# Antibody recognition of a bacterial MerR-family regulator

Target, a MerR-family transcriptional regulator or one domain of it: MNVSEFSKHMGVNPHTVRYYDKLGLLDDVYRLPSGHRYFQEKDIAWFEFIQRLKGTGMPIEKIRIYAALRKEGKKTLASRQDMLKEHSAKLQQKIQIEQQHLVKLNDKINLYQCALDGKISLD

Starting antibody Fv: VH: QVQLVQSGAEVKKPGASVKVSCKASGYTFTEYFMHWVRQAPGQGLEWMGEILPDAGETNYNEKFNTRVTMTRDTSTSTVYMELSSLRSEDTAVYYCVLEILEGPEEFEMYWGQGTTVTVSS VL: DIQLTQSPSFLSASVGDRVTITCSASTSLDYIEWYQQKPGKAPKLLIYTTDNLLSGVPSRFSGSGSGTEFTLTISSLQPEDFATYYCHQDEFDPWTFGQGTKLEIK

Numbering runs sequentially along each chain, with antibody residues marked heavy or light. The site spanned the target's helical P14, H15, Y19 and L23, its basic R18, K22 and R64, and loop residues including N13 and H36. All structures and outcomes were computed rather than measured, so every binding effect is a prediction.

## Heavy F33Y, L52N and L101F; light D93W

Predicted binding was greatly reduced. Heavy F33, L52 and L101 had covered the target's H15, Y19 and L23, while light D93 had paired with its R18 and K22. Added polarity, added bulk or lost charge could each have mattered, but the candidate could not be placed reliably. The starting antibody remained the working design.

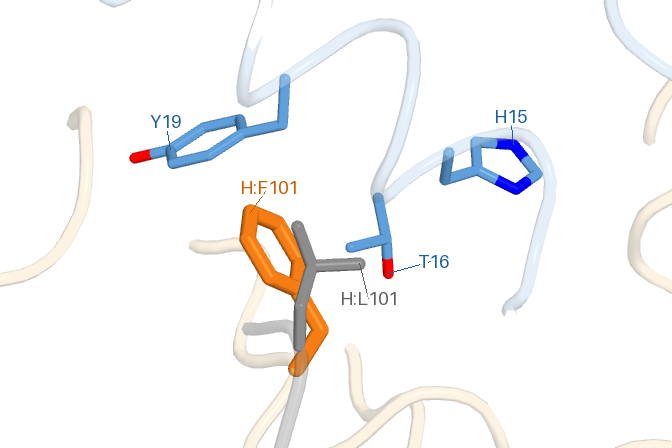
Heavy L101F, overlaid on the earlier pose near target H15, T16 and Y19, with the old side chain gray, the new orange and target residues blue. These views use one predicted model apiece and draw its polar contacts as dashes; some don't hold up in repeat predictions, and the text doesn't count them.

## Heavy L52F; light D30G

This pair improved predicted binding and entered the working design. Heavy L52 had touched target L23, and the larger phenylalanine also reached R64, plausibly covering more surface. Light G30 gave up the aspartate's contacts with target N2 and V3, while heavy E50 gained a salt bridge to target R18. Neither mutation was tested alone.

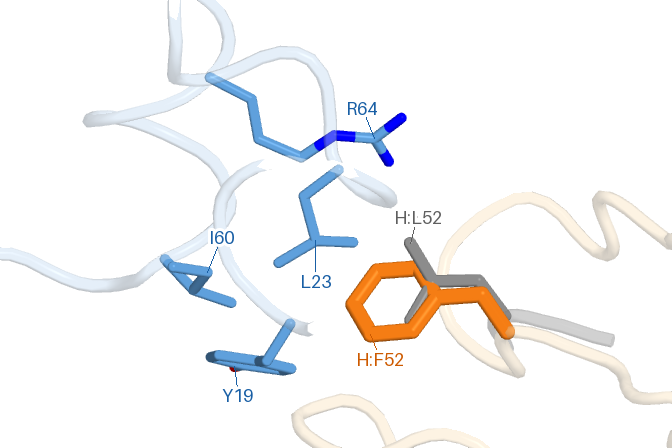
Heavy L52F beside target Y19, L23, I60 and R64.

## Heavy F33H and L101D; light D90I and F92Y

The candidate was far inferior by the score and was discarded. It put polar groups where heavy F33 and L101 had lain against target Y19, and removed the light D90 carboxylate that had hydrogen-bonded to target H15. No dependable pose emerged to distinguish these possible causes.

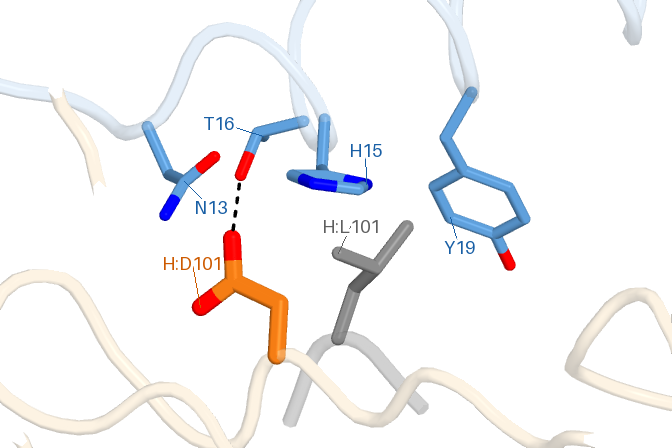
Heavy L101D near target N13, H15, T16 and Y19.

## Heavy F33L and E106F; light T27N and E91V

A much weaker binder was expected, and the working design stood. Leucine at heavy 33 retained target Y19 and K22 but lost L23, suggesting that the aromatic ring's reach mattered. The other mutations also shed contacts: heavy 106 with target N13, light 27 with H36, and light 91 with V3.

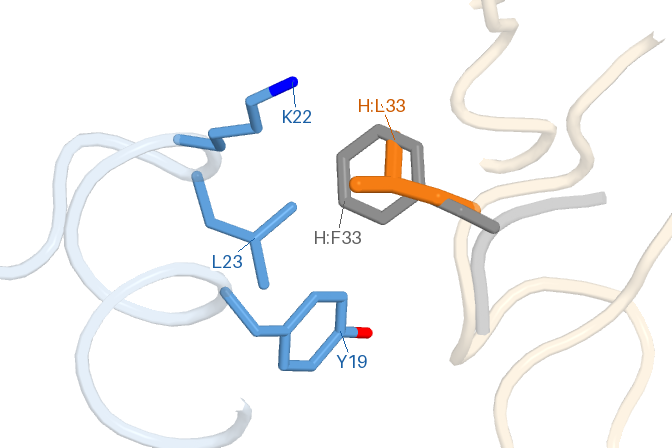
Heavy F33L beside target Y19, K22 and L23.

## Heavy E31H and F107L

Predicted binding was essentially unchanged, and neither mutation was kept. Heavy 31 still hydrogen-bonded to target Y19 through its backbone, which any side chain could preserve, and now touched I60. Leucine at heavy 107 met target H15 as phenylalanine had, suggesting that a ring was optional.

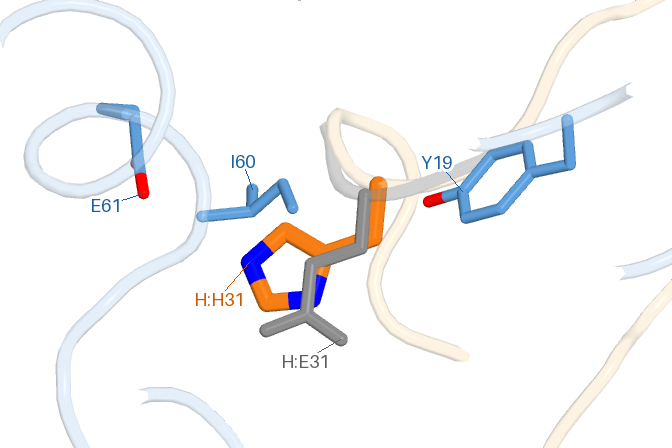
Heavy E31H near target Y19, I60 and E61.

## Heavy F107Y and E108N; light L29V and D90M

These mutations were predicted to be harmful and were dropped. Methionine at light 90 kept the backbone bond to target R18 but replaced a hydrogen bond to H15 with simple packing, a plausible cost. Heavy Y107 stayed against target H15, while heavy 108 and light 29 had no persistent target contact before or after.

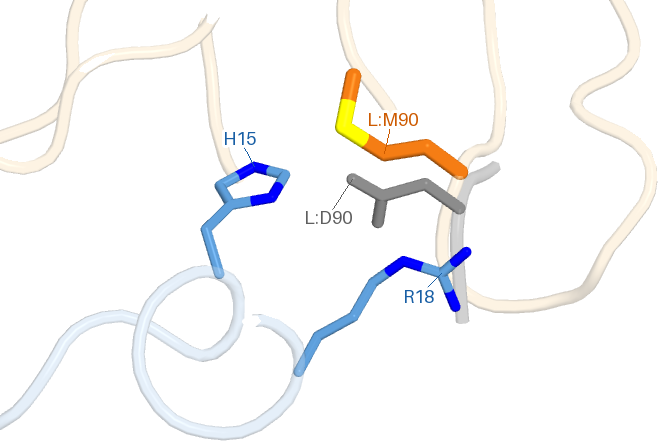
Light D90M beside target H15 and R18.

## Heavy E106F; light S28M, G30E and Y31L

Predicted binding fell, so the candidate was set aside. Light Y31 had spanned target V3, P14 and H15, whereas leucine reached only P14. Light M28 lost the side-chain hydrogen bond to target H36, and heavy F106 lost the backbone bond to N13. New contacts from light E30 to target N2, V3 and S4 apparently did not compensate.

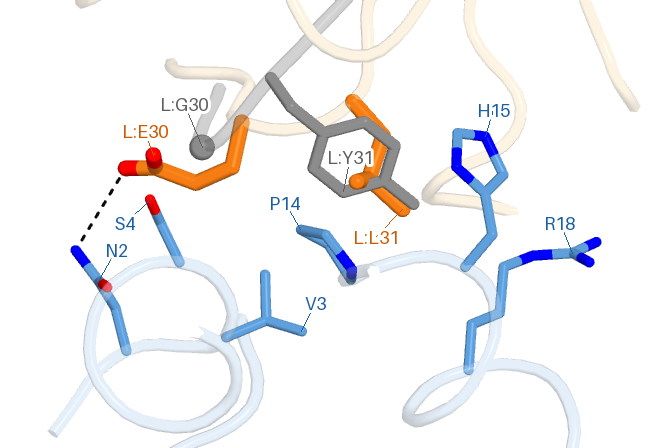
Light Y31L and G30E near target N2, V3, S4, P14, H15 and R18.

## Heavy E106M; light F92L

The pair was predicted to be harmless but was not adopted. Leucine at light 92 covered target G35 and H36 as phenylalanine had, so an aliphatic group seemed sufficient. Heavy M106 lost the backbone bond to target N13, which appeared dispensable here.

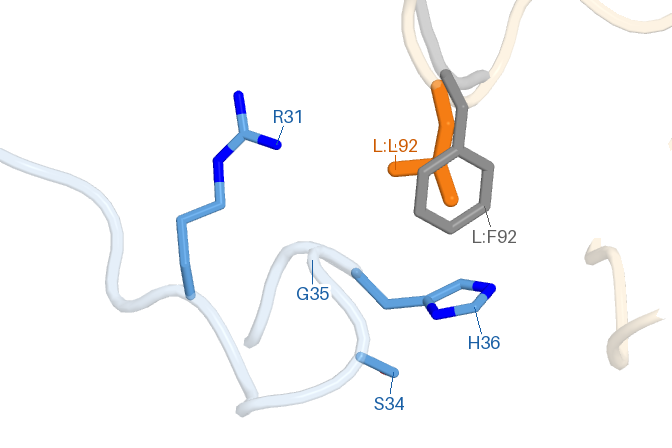
Light F92L near target R31, S34, G35 and H36.

## Heavy E50G, L101F and E105Y; light D90Q

Predicted binding dropped sharply, and the working design was retained. Glycine at heavy 50 removed the salt bridges to target R18 and K22 and left nothing in their place, while heavy Y105 lost target G11. Heavy F101 added target T16, and light Q90 hydrogen-bonded to H15 and R18. These extra contacts did not rescue the candidate.

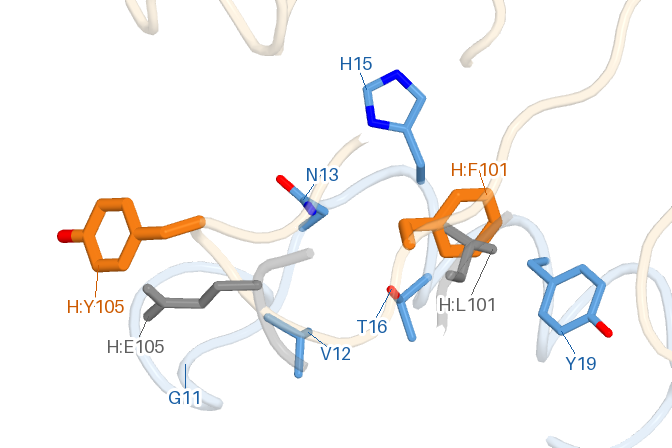
Heavy L101F and E105Y near target G11, V12, N13, H15, T16 and Y19.

## Heavy E57D, E105L and F107Y; light S28T

Expected to be a stronger binder, this candidate became the working design. Heavy E105 had touched only target G11; leucine added V12 and a backbone bond to N13, perhaps suiting this uncharged loop better. The conservative mutations preserved existing contacts: heavy D57 with target R64, heavy Y107 with H15, and light T28 with H36. Light D90 lost its hydrogen bond to target H15. No single mutation could be credited.

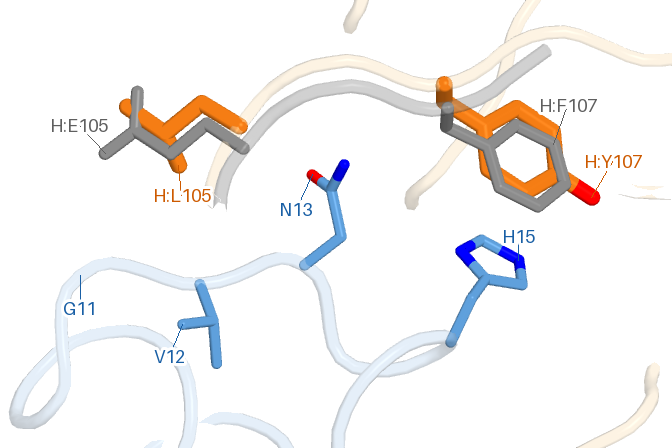
Heavy E105L and F107Y near target G11, V12, N13 and H15.

## Heavy E99H; light F92Y

The pair proved inferior by the score and was rejected. Histidine at heavy 99 lay against target H15, which glutamate had only grazed, but removed a negative charge near a basic surface. Light Y92 hydrogen-bonded to target H36 yet lost G35, and light T28 lost its side-chain bond to H36. The new hydrogen bond may merely have displaced an old one.

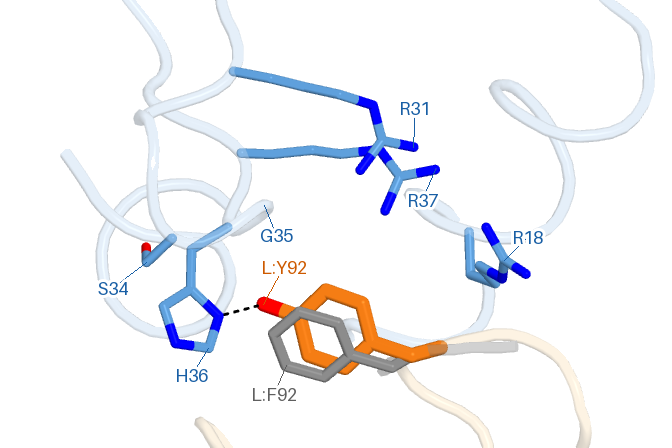
Light F92Y near target R18, R31, S34, G35, H36 and R37.

## Heavy E106R; light T28Y, Y48H and W95E

Predicted binding held about level, and nothing was carried forward. Light Y28 traded threonine's side-chain bond to target H36 for packing there and a hydrogen bond to N2. Light E95 gained a salt bridge to target K22, heavy R106 lost the backbone bond to N13, and light 48 remained peripheral. Gains and losses may have canceled.

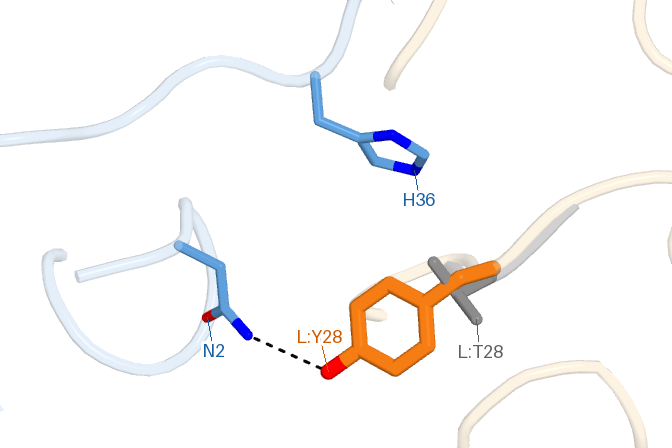
Light T28Y beside target N2 and H36.

## Light T28N and D93Q

These mutations reduced predicted binding and were discarded. Light N28 kept only the backbone bond to target H36. Light D93 had formed salt bridges with target R18 and K22, whereas neutral glutamine just brushed K22, suggesting that polarity could not substitute for charge.

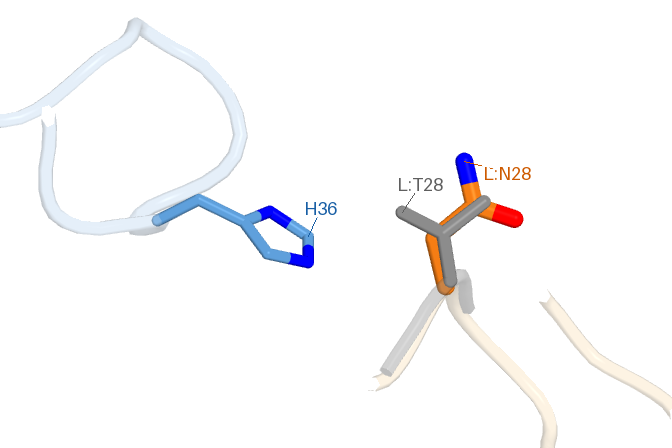
Light T28N beside target H36.

## Heavy E50R and Y107S

A weaker binder was expected, leaving the working design intact. Arginine at heavy 50 replaced the salt bridges to target R18 and K22 with a positive charge close to R18, a likely source of repulsion. Heavy S107 still touched target H15 but offered less surface than tyrosine.

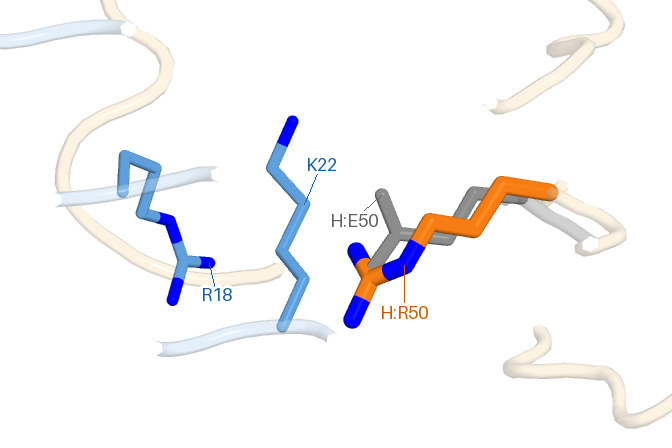
Heavy E50R beside target R18 and K22.

## Heavy E50W, I100L, E108N and M109S

The candidate was superior by the score and became the working design. Tryptophan at heavy 50 also gave up the salt bridges, but lay against target K22. A broad, neutral ring can cover a lysine's hydrocarbon stem, offering surface that glycine lacked without arginine's repulsion. Heavy E99 paired with target K22, though it had also done so in the arginine candidate. Heavy 100, 108 and 109 had no lasting target contact before or after, but indirect contributions could not be excluded.

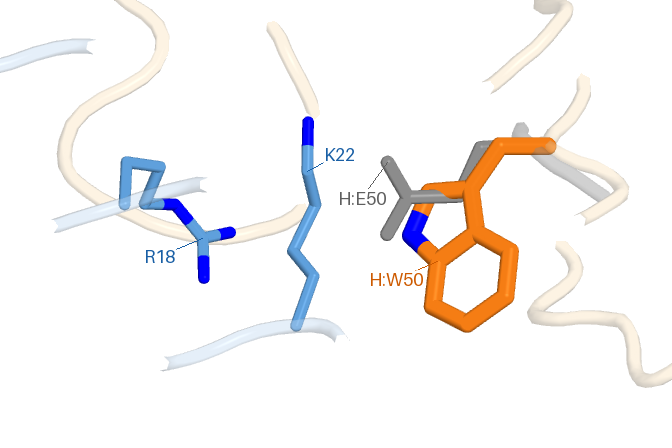
Heavy E50W beside target R18 and K22.

## The final design

This last candidate was the best overall, with a confidently modeled interface and predicted binding far better than at the start. It carried heavy E50W, L52F, E57D, I100L, E105L, F107Y, E108N and M109S, with light S28T and D30G.

Final sequence: VH: QVQLVQSGAEVKKPGASVKVSCKASGYTFTEYFMHWVRQAPGQGLEWMGWIFPDAGDTNYNEKFNTRVTMTRDTSTSTVYMELSSLRSEDTAVYYCVLELLEGPLEYNSYWGQGTTVTVSS VL: DIQLTQSPSFLSASVGDRVTITCSASTTLGYIEWYQQKPGKAPKLLIYTTDNLLSGVPSRFSGSGSGTEFTLTISSLQPEDFATYYCHQDEFDPWTFGQGTKLEIK

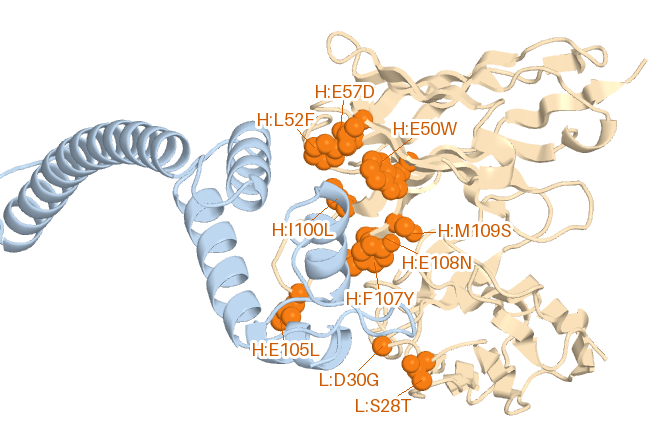
The final complex, with the target pale blue, the antibody pale orange and side chains differing from the start as orange spheres.

## What the target wanted from a binder

The predictions favored a hydrophobic cover over the target's helices: heavy F33 on Y19, K22 and L23, heavy L101 on H15 and Y19, heavy F52 on L23 and I60, and light Y31 on V3, P14 and H15. Heavy W50 against target K22 and heavy L105 against V12 extended that cover.

Around it, they favored acids facing basic residues: light D93 at target R18, heavy E99 at K22, and heavy D57 at R64. Light D90 supplied a hydrogen bond to target H15, and the small hydroxyl-bearing light T28 suited H36. Heavy 107 accepted phenylalanine, tyrosine or leucine, and light 92 phenylalanine or leucine.

The predictions argued against positive charge near target R18, glycine at heavy 50, tyrosine at light 92, and replacing heavy F33, heavy L101, light D90 or light D93. Because mutations always came in groups, each of these preferences remained an inference.